Engineer: The target is an Mth938-like domain-containing protein from Alphaproteobacteria.

Target sequence: MSHRGSLLCLPRGIAAWPVARVEDVTEAALAPVFAEAEAIDHFLLGCGRETWILPEALRWRFRDRGIVAEPMSTGAAVRTYNILLGEKRRVAAGLIAVD

Starting binder sequence: GETAKELFEEVIEIIKKYDLVSEKTIEKLYEILENSKSLGEFFVKALAELSQKDFWIVALLMMSVTVLKNGGDDVATEEDLEVFIENAKMIASQ

Predicted complex (target, then binder):
């Protein structure tokens, strides 16, 4: 059900992410991101093939922790994550699997 | 499934070409694939059985190749694959 291969890429490592679609991206699903917030400047949210606007409550949580959160397609998130990782930037990503 | 197996074989070819993880790890990956019914199940088992570094390399490559094959041309290209491989090499050298 929620085992579609979504990944949470954090400074301390990559983990399986039990998020199948944007509606599953709750504060609980993001708790591991906020637990490492001091090591993260940018959080890329790969929303699958959907367009999603971060709910206001989540935007405030990221802002309070100094994280720039950017929703985009999963493909764009993977590409951007790789670019920033190669530049040794403080980037994390939540990648909702497609297909 | 068969889609996961095709994706896996492409990733294994990259891993072997650039010597990114040990042959013992590759054998373990094949075993995990045989015992997994989905990509998600594969990642869960691989996370539990591989070193953190090896898992990072494998997961990064699997997701990246998935984007190349399934995410339309406007989000990933063959030039993107070079960046993915360079990152995997960087992780492997840590």
């Amino acid at each position: 059900m929620s085992h579609r291969g979504s990944l949470l890429c954090l400074p301390r490592g990559i983990a399986a992410w039990p998020v199948a679609r944007v509606e599953d991206v709750t504060e609980a699903a993001l708790a591991p991101v906020f637990a490492e917030a001091e090591a993260i400047d940018h959080f890329l949210l790969g929303c699958g093939r959907e367009t999603w606007i971060l709910p206001e409550a989540l935007r405030w949580r990221f802002r309070d922790r100094g994280i720039v959160a950017e929703p985009m397609s999963t493909g764009a998130a993977v590409r951007t994550y790789n670019i920033l990782l190669g530049e040794k930037r403080r980037v994390a990503a939540g990648l909702i699997a497609v297909d | 499934g068969e889609t996961a197996k095709e994706l896996f074989e492409e990733v294994i070819e990259i891993i072997k070409k650039y010597d990114l993880v040990s042959e013992k790890t590759i054998e373990k990956l094949y075993e995990i694939l045989e015992n997994s019914k989905s990509l998600g199940e594969f990642f869960v088992k691989a996370l539990a059985e591989l070193s953190q570094k090896d898992f990072w390399i494998v997961a990064l490559l699997m997701m990246s190749v998935t984007v190349l094959k399934n995410g339309g041309d406007d989000v990933a290209t063959e030039e993107d694959l070079e960046v993915f491989i360079e990152n995997a090499k960087m992780i492997a050298s840590q």

Analyst: All structures and binding effects here are computed rather than measured, so they may be mistaken.

Engineer: With the starting binder as the template, what does G40→R in its third helix do?

Analyst: Computed binding goes down. G40 lightly brushes the target's H3, R4 and G5, whereas arginine finds no lasting partner and the binder shifts position. A long, positive side chain may fit poorly beside a loop that already carries an arginine.

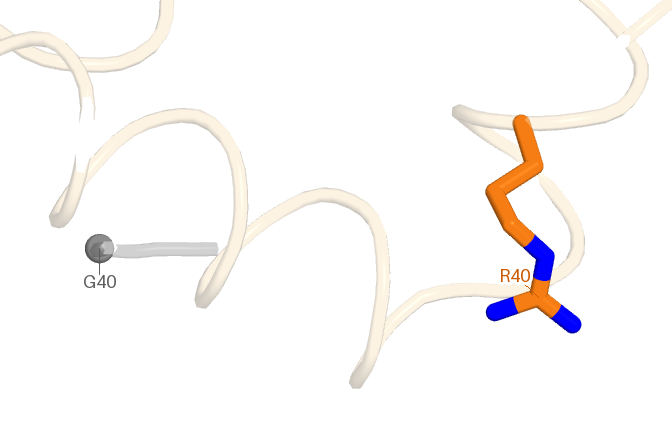
G40→R, with the old binder laid onto the new pose, the old side chain gray and the new one orange; target residues, blue in close-ups, are too distant to be drawn. Throughout, dashed lines are the polar contacts of just the one model drawn; a bond that most other predictions lack is treated as absent in the text.

Engineer: What about F43→L, a turn along that helix?

Analyst: It is predicted to be tolerated, with no clear gain, so the template stays. Leucine rests against the target's G5 and L7 just as phenylalanine does, which suggests this patch accepts a nonpolar side chain without a ring. Elsewhere, binder D80 stops packing against target R79.

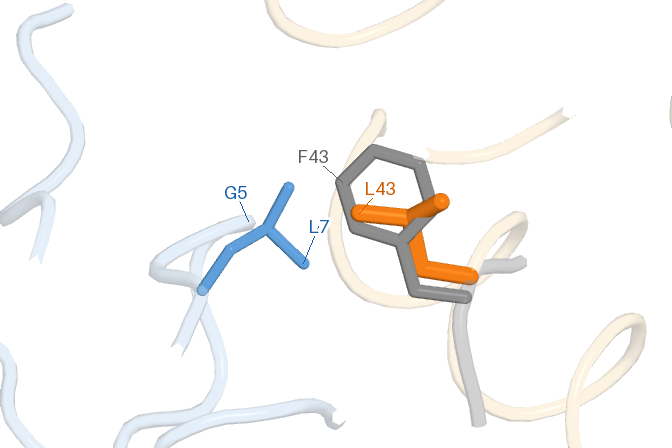
F43→L with target G5 and L7.

Engineer: How does a mutant with V75→Q in a loop and F84→Q in the fifth helix fare?

Analyst: Predicted affinity is far lower. In the template, V75 grazes target R79 and F84 lies against target N82. With both nonpolar residues made polar, the binder cannot be placed reliably, and neither swap can be blamed alone.

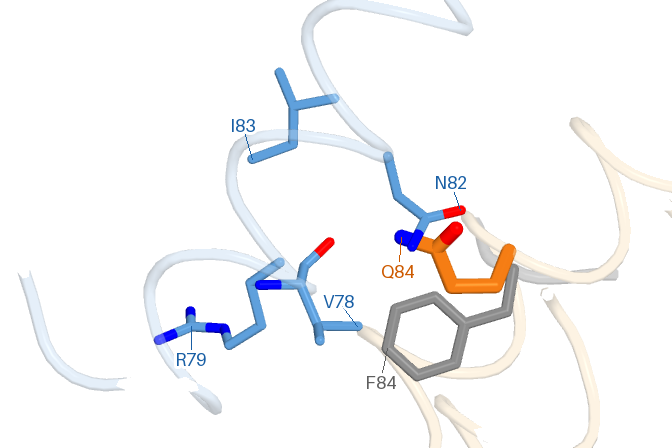
F84→Q, laid onto the template's pose, with target V78, R79, N82 and I83.

Engineer: And D80→Y, also in the fifth helix?

Analyst: Computed binding is about unchanged, and the swap is not kept. D80 both packs against target R79 and forms a salt bridge with it. Tyrosine retains only the packing, so the charge pairing appears dispensable in this template.

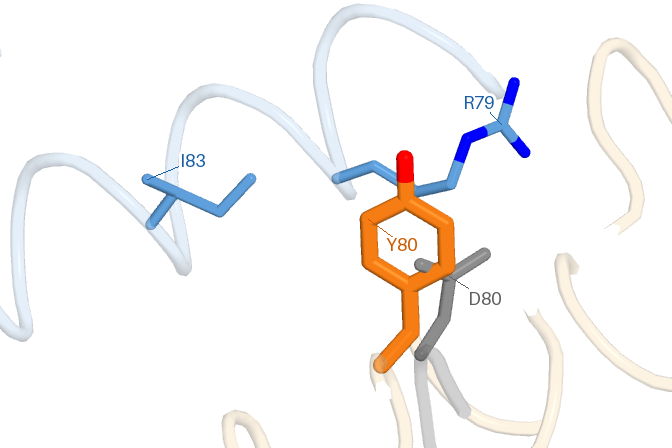
D80→Y with target R79 and I83.

Engineer: What happens with M63→A in the fourth helix?

Analyst: The mutant is about level by the score, so methionine stays. M63 presses on target L7, while the much shorter alanine only skims L7 and V78. Target R79 gains packing from binder V67 and loses it from D80, and this rearrangement may offset the smaller side chain.

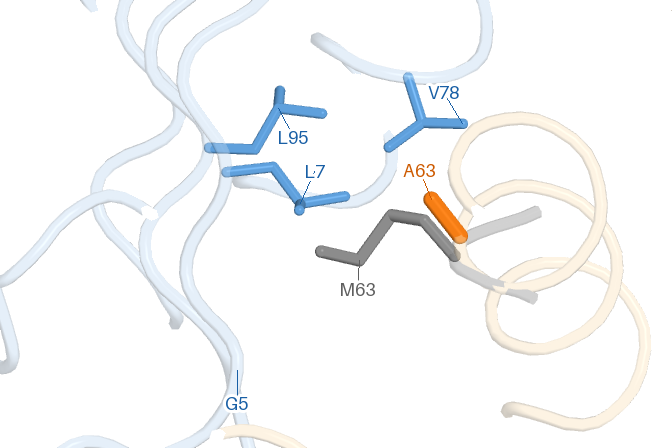
M63→A with target G5, L7, V78 and L95.

Engineer: Take S38→L and L39→F together, where a loop enters the third helix.

Analyst: The pair is computed to be unfavorable. S38 has a faint contact with target H3, as L39 does with R4 and G5, but neither replacement holds any. The binder shifts, and its F43 comes away from target G5 and L7. Added bulk at this edge may be the cause, though the swaps' shares are unknown.

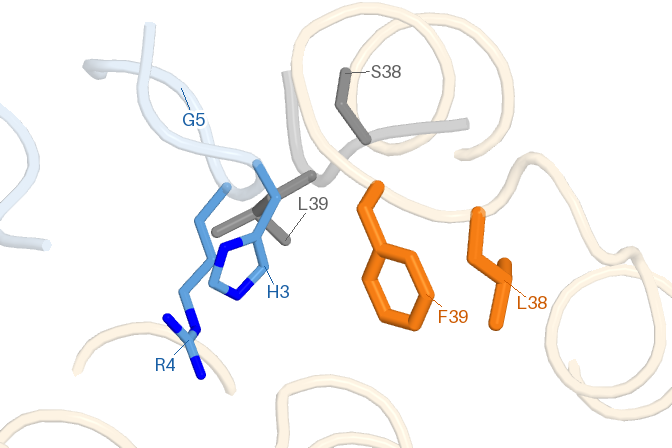
S38→L and L39→F with target H3, R4 and G5.

Engineer: What does L60→Y do in the fourth helix?

Analyst: It is predicted to be damaging. L60 sits against Y81 on a target helix, and the mutant has no dependable pose from which to read new contacts. A rigid ring with a hydroxyl may be too large for the space leucine fills.

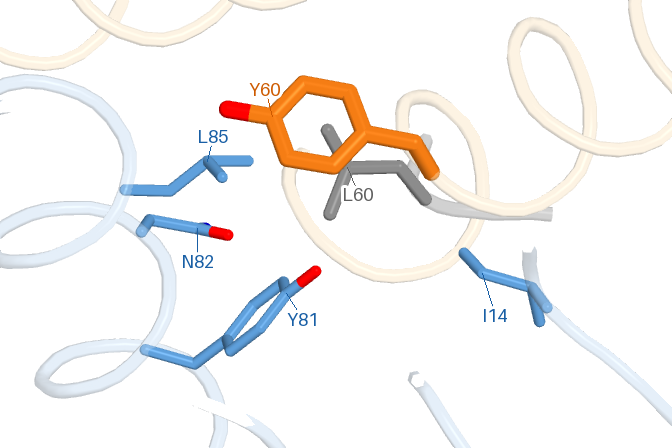
L60→Y with target I14, Y81, N82 and L85.

Engineer: And L60→F combined with M90→A in the fifth helix?

Analyst: Computed binding drops steeply. The template sets L60 against target Y81 and M90 against target L85, while the mutant's placement is uncertain. A poor fit for rings at position 60 would agree with the tyrosine result, but shortening M90 could also contribute.

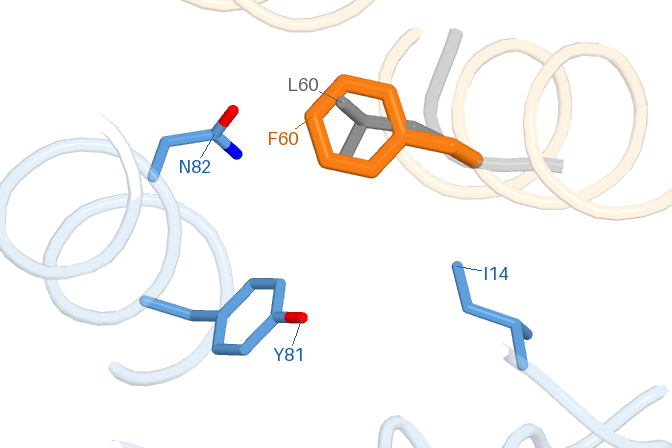
L60→F with target I14, Y81 and N82.

Engineer: How does F84→G compare?

Analyst: Predicted affinity is far higher, and this mutant becomes the template. The phenylalanine leans on target N82, which glycine hardly reaches. Binder V67 gains packing against target R79, while M63 leaves target L7. Glycine usually costs a helix stability, but removing the ring may let this one settle more comfortably against the target.

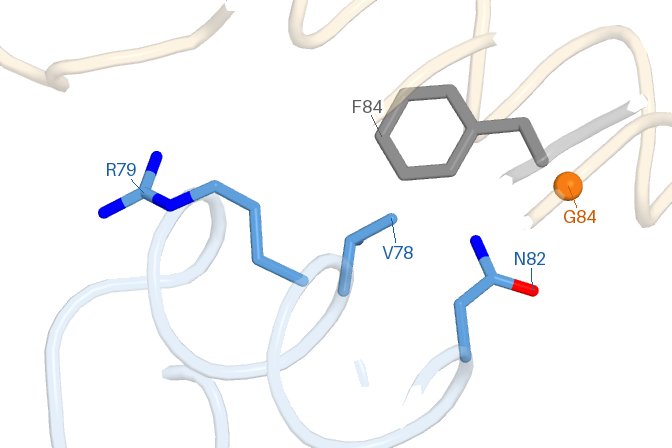
F84→G with target V78, R79 and N82.

Engineer: On that template, what comes of the loop swap D73→Q?

Analyst: It is predicted to be neutral and is not carried forward. Neither side chain holds a persistent contact with the target, which probably explains why removing the charge matters little.

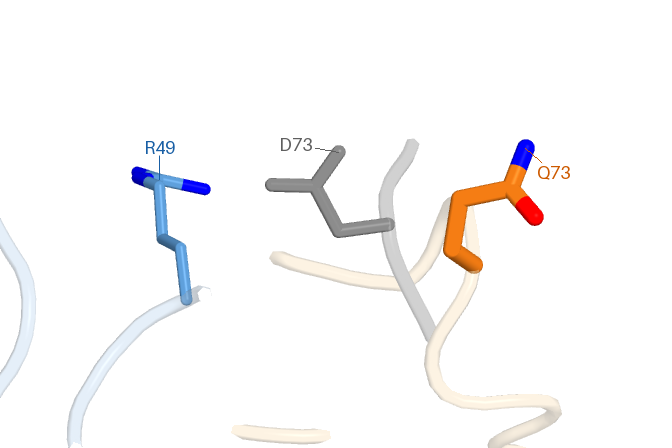
D73→Q with target R49.

Engineer: What about F55→N in the fourth helix?

Analyst: This mutant is inferior by the score. F55 covers I14 and A15 on a target strand, whereas asparagine only grazes I14. Binder F43 also loses target G5, and V67 loses target R79. A small amide seems a poor cover for this nonpolar patch.

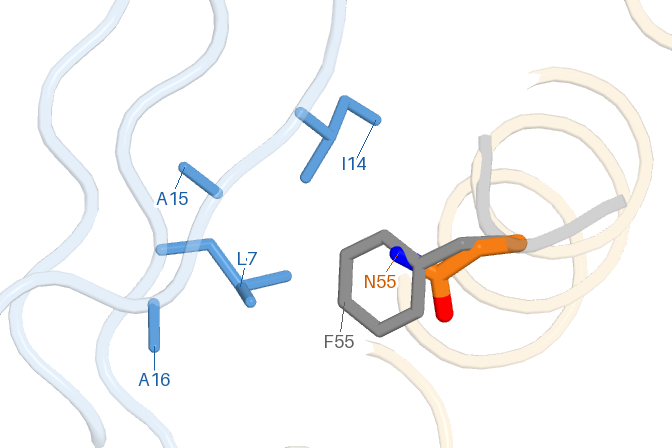
F55→N with target L7, I14, A15 and A16.

Engineer: What does M63→A do now that the template has G84?

Analyst: Here computed binding goes down. In this template M63 reaches the target's V78 and L95, and alanine keeps only V78. New packing of binder L39 on target G5 and A59 on target L7 does not make up the difference. The same swap is neutral in the starting binder, so methionine's length seems to count once it points toward L95.

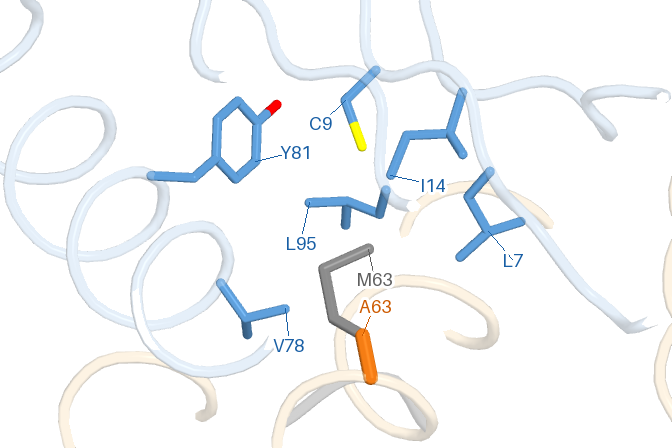
M63→A with target residues including L7, V78 and L95.

Engineer: And M63→G together with G84→N?

Analyst: That is computed to be strongly unfavorable. No trustworthy pose emerges to compare with the template, where M63 meets target V78 and L95 and G84 just brushes target N82. Emptying one site and crowding the other are both plausible causes, and they cannot be separated here.

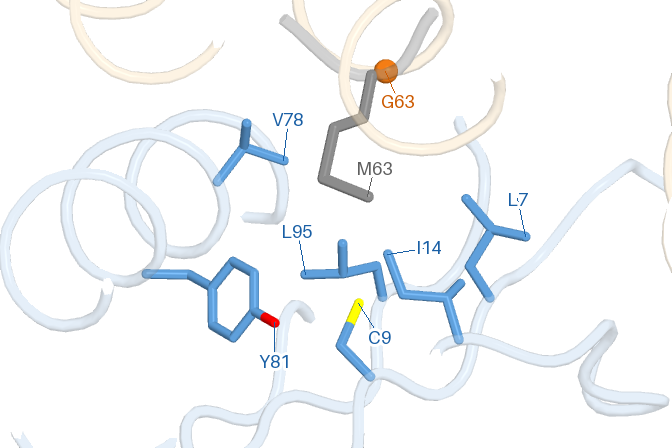
M63→G, laid onto the template's pose, with target residues including L7, V78 and L95.

Engineer: How does F55→R fare?

Analyst: Predicted affinity is much lower. The ring's packing on target I14 and A15 shrinks to a glancing contact with I14, and again binder F43 loses target G5 and V67 loses target R79. Arginine has ample length, so together with the asparagine result this suggests the site needs a nonpolar surface.

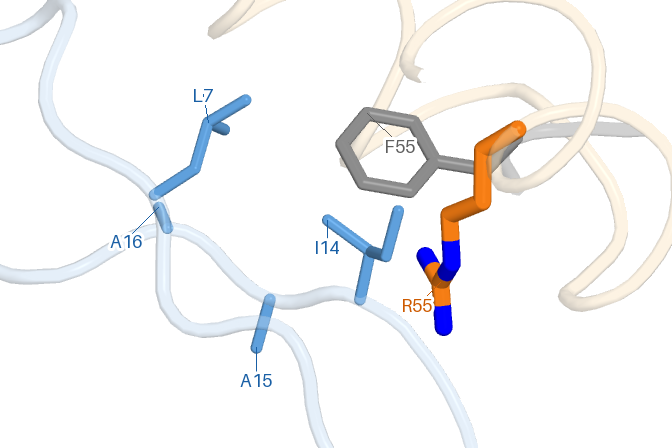
F55→R with target L7, I14, A15 and A16.

Engineer: What about L47→Q in the third helix?

Analyst: It is predicted to be advantageous and joins the template. Glutamine keeps leucine's packing on target A15 and adds a hydrogen bond to the backbone of target A16, which leucine's side chain cannot make. That bond may anchor the helix to the strand. Binder L39, W56 and A59 also gain packing on target G5, R12 and L7, respectively.

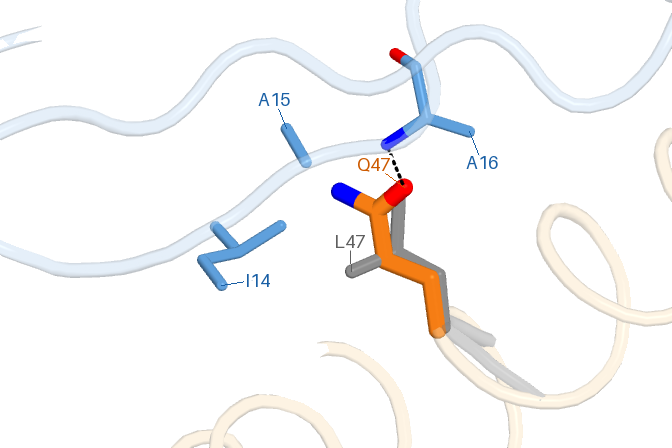
L47→Q with target I14, A15 and A16.

Engineer: Suppose S64→G in the fourth helix comes with D80→Y.

Analyst: Computed binding falls sharply. S64 hydrogen-bonds to target N82 and glycine loses that link, while position 80 lies against target R79 with either side chain. Binder L60 gains target I14 and L85, and M63 takes over from A59 on target L7. Since D80→Y alone is neutral in the starting binder, losing serine is the likelier cause, but that comparison comes from a different template.

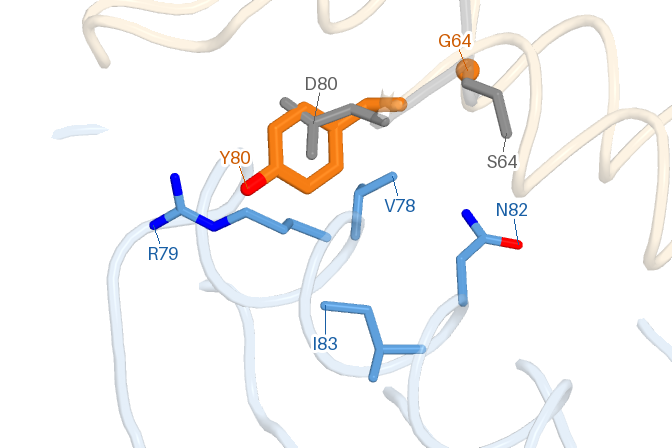
S64→G and D80→Y with target V78, R79, N82 and I83.

Engineer: What do Q47→L and G84→Q do together?

Analyst: The mutant is far inferior by the score. Leucine cannot form Q47's bond to the backbone of target A16, and glutamine adds bulk where G84 sits lightly by target N82. Either could hurt, but the modelled pose is too uncertain to show how.

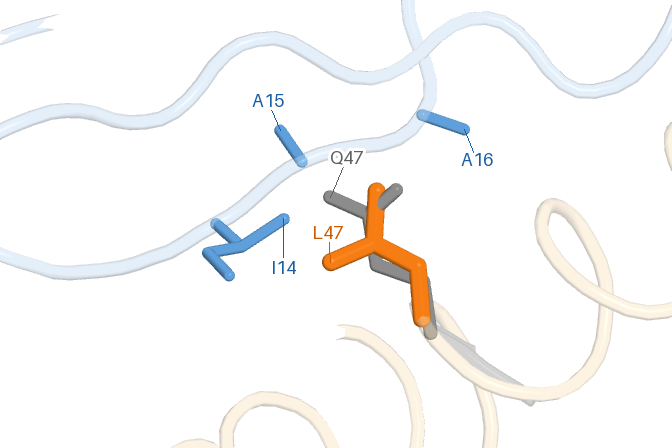
Q47→L, laid onto the template's pose, with target I14, A15 and A16.

Engineer: And W56→N in the fourth helix with A76→F in the following loop?

Analyst: Computed binding goes up, and both swaps enter the template. W56 spreads over target R12, G13 and I14, while asparagine packs against I14 and hydrogen-bonds to its backbone. A76 has no stable contact in the outgoing template, but phenylalanine reaches target V78 and R79.

Binder Q52 also moves its hydrogen bond from the backbone of target R12 to that of I14. Binder M63 gains target L7 and V67 gains target T74, while A59 loses target I14. An amide plausibly suits the strand's backbone, and a ring the valine and the arginine's hydrocarbon stem, but neither swap can be credited alone.

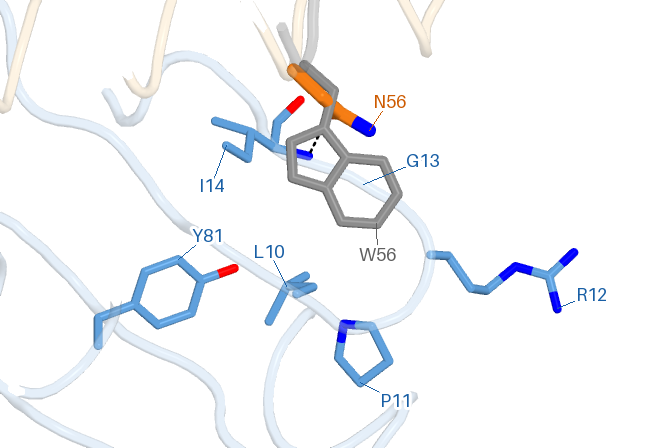
W56→N with target residues including R12, G13, I14 and Y81.

Engineer: Which design ranks highest overall?

Analyst: The one carrying L47→Q, W56→N, A76→F and F84→G. Its predicted affinity is far higher than the starting binder's, and its interface is modelled with confidence.

Final binder sequence: GETAKELFEEVIEIIKKYDLVSEKTIEKLYEILENSKSLGEFFVKAQAELSQKDFNIVALLMMSVTVLKNGGDDVFTEEDLEVGIENAKMIASQ

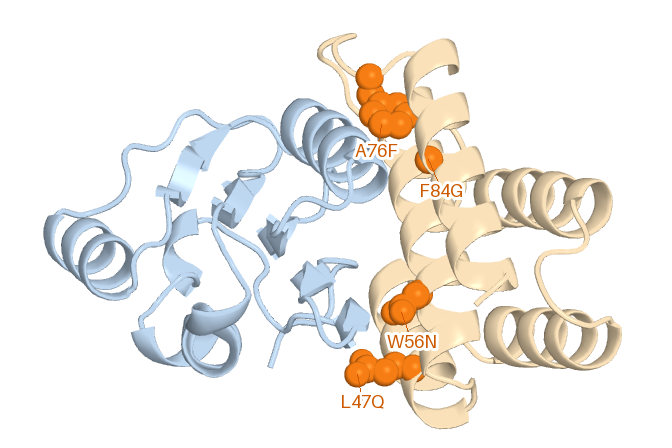
The whole final complex, with the target pale blue, the binder pale orange and the side chains that differ from the start as orange spheres.

Engineer: What does this target want from a binder?

Analyst: The predictions favor nonpolar packing bordered by hydrogen bonds. Binder F55 covers target I14 and A15, L60 meets target Y81, and the long M63 reaches target L7 and L95. Binder F43 lies on target G5 and L7, where leucine also serves in the starting design. V67 and F76 supply nonpolar contact along the target helix from T74 to R79.

Along the target's strand, the favored binder side chains are amides, with Q47, Q52 and N56 bonding to the backbone at A16 and I14. Target N82 takes hydrogen bonds from binder S64 and N87, and glycine is preferred beside it at binder position 84. Binder D80 pairs with target R79, though its charge appears optional in the starting design.

The predictions disfavor polar or charged replacements for F55, rings at binder position 60, shortening M63 once G84 is present, and extra bulk around binder positions 38 to 40. They also argue against removing S64 or putting an amide at position 84, although that evidence comes only from paired swaps.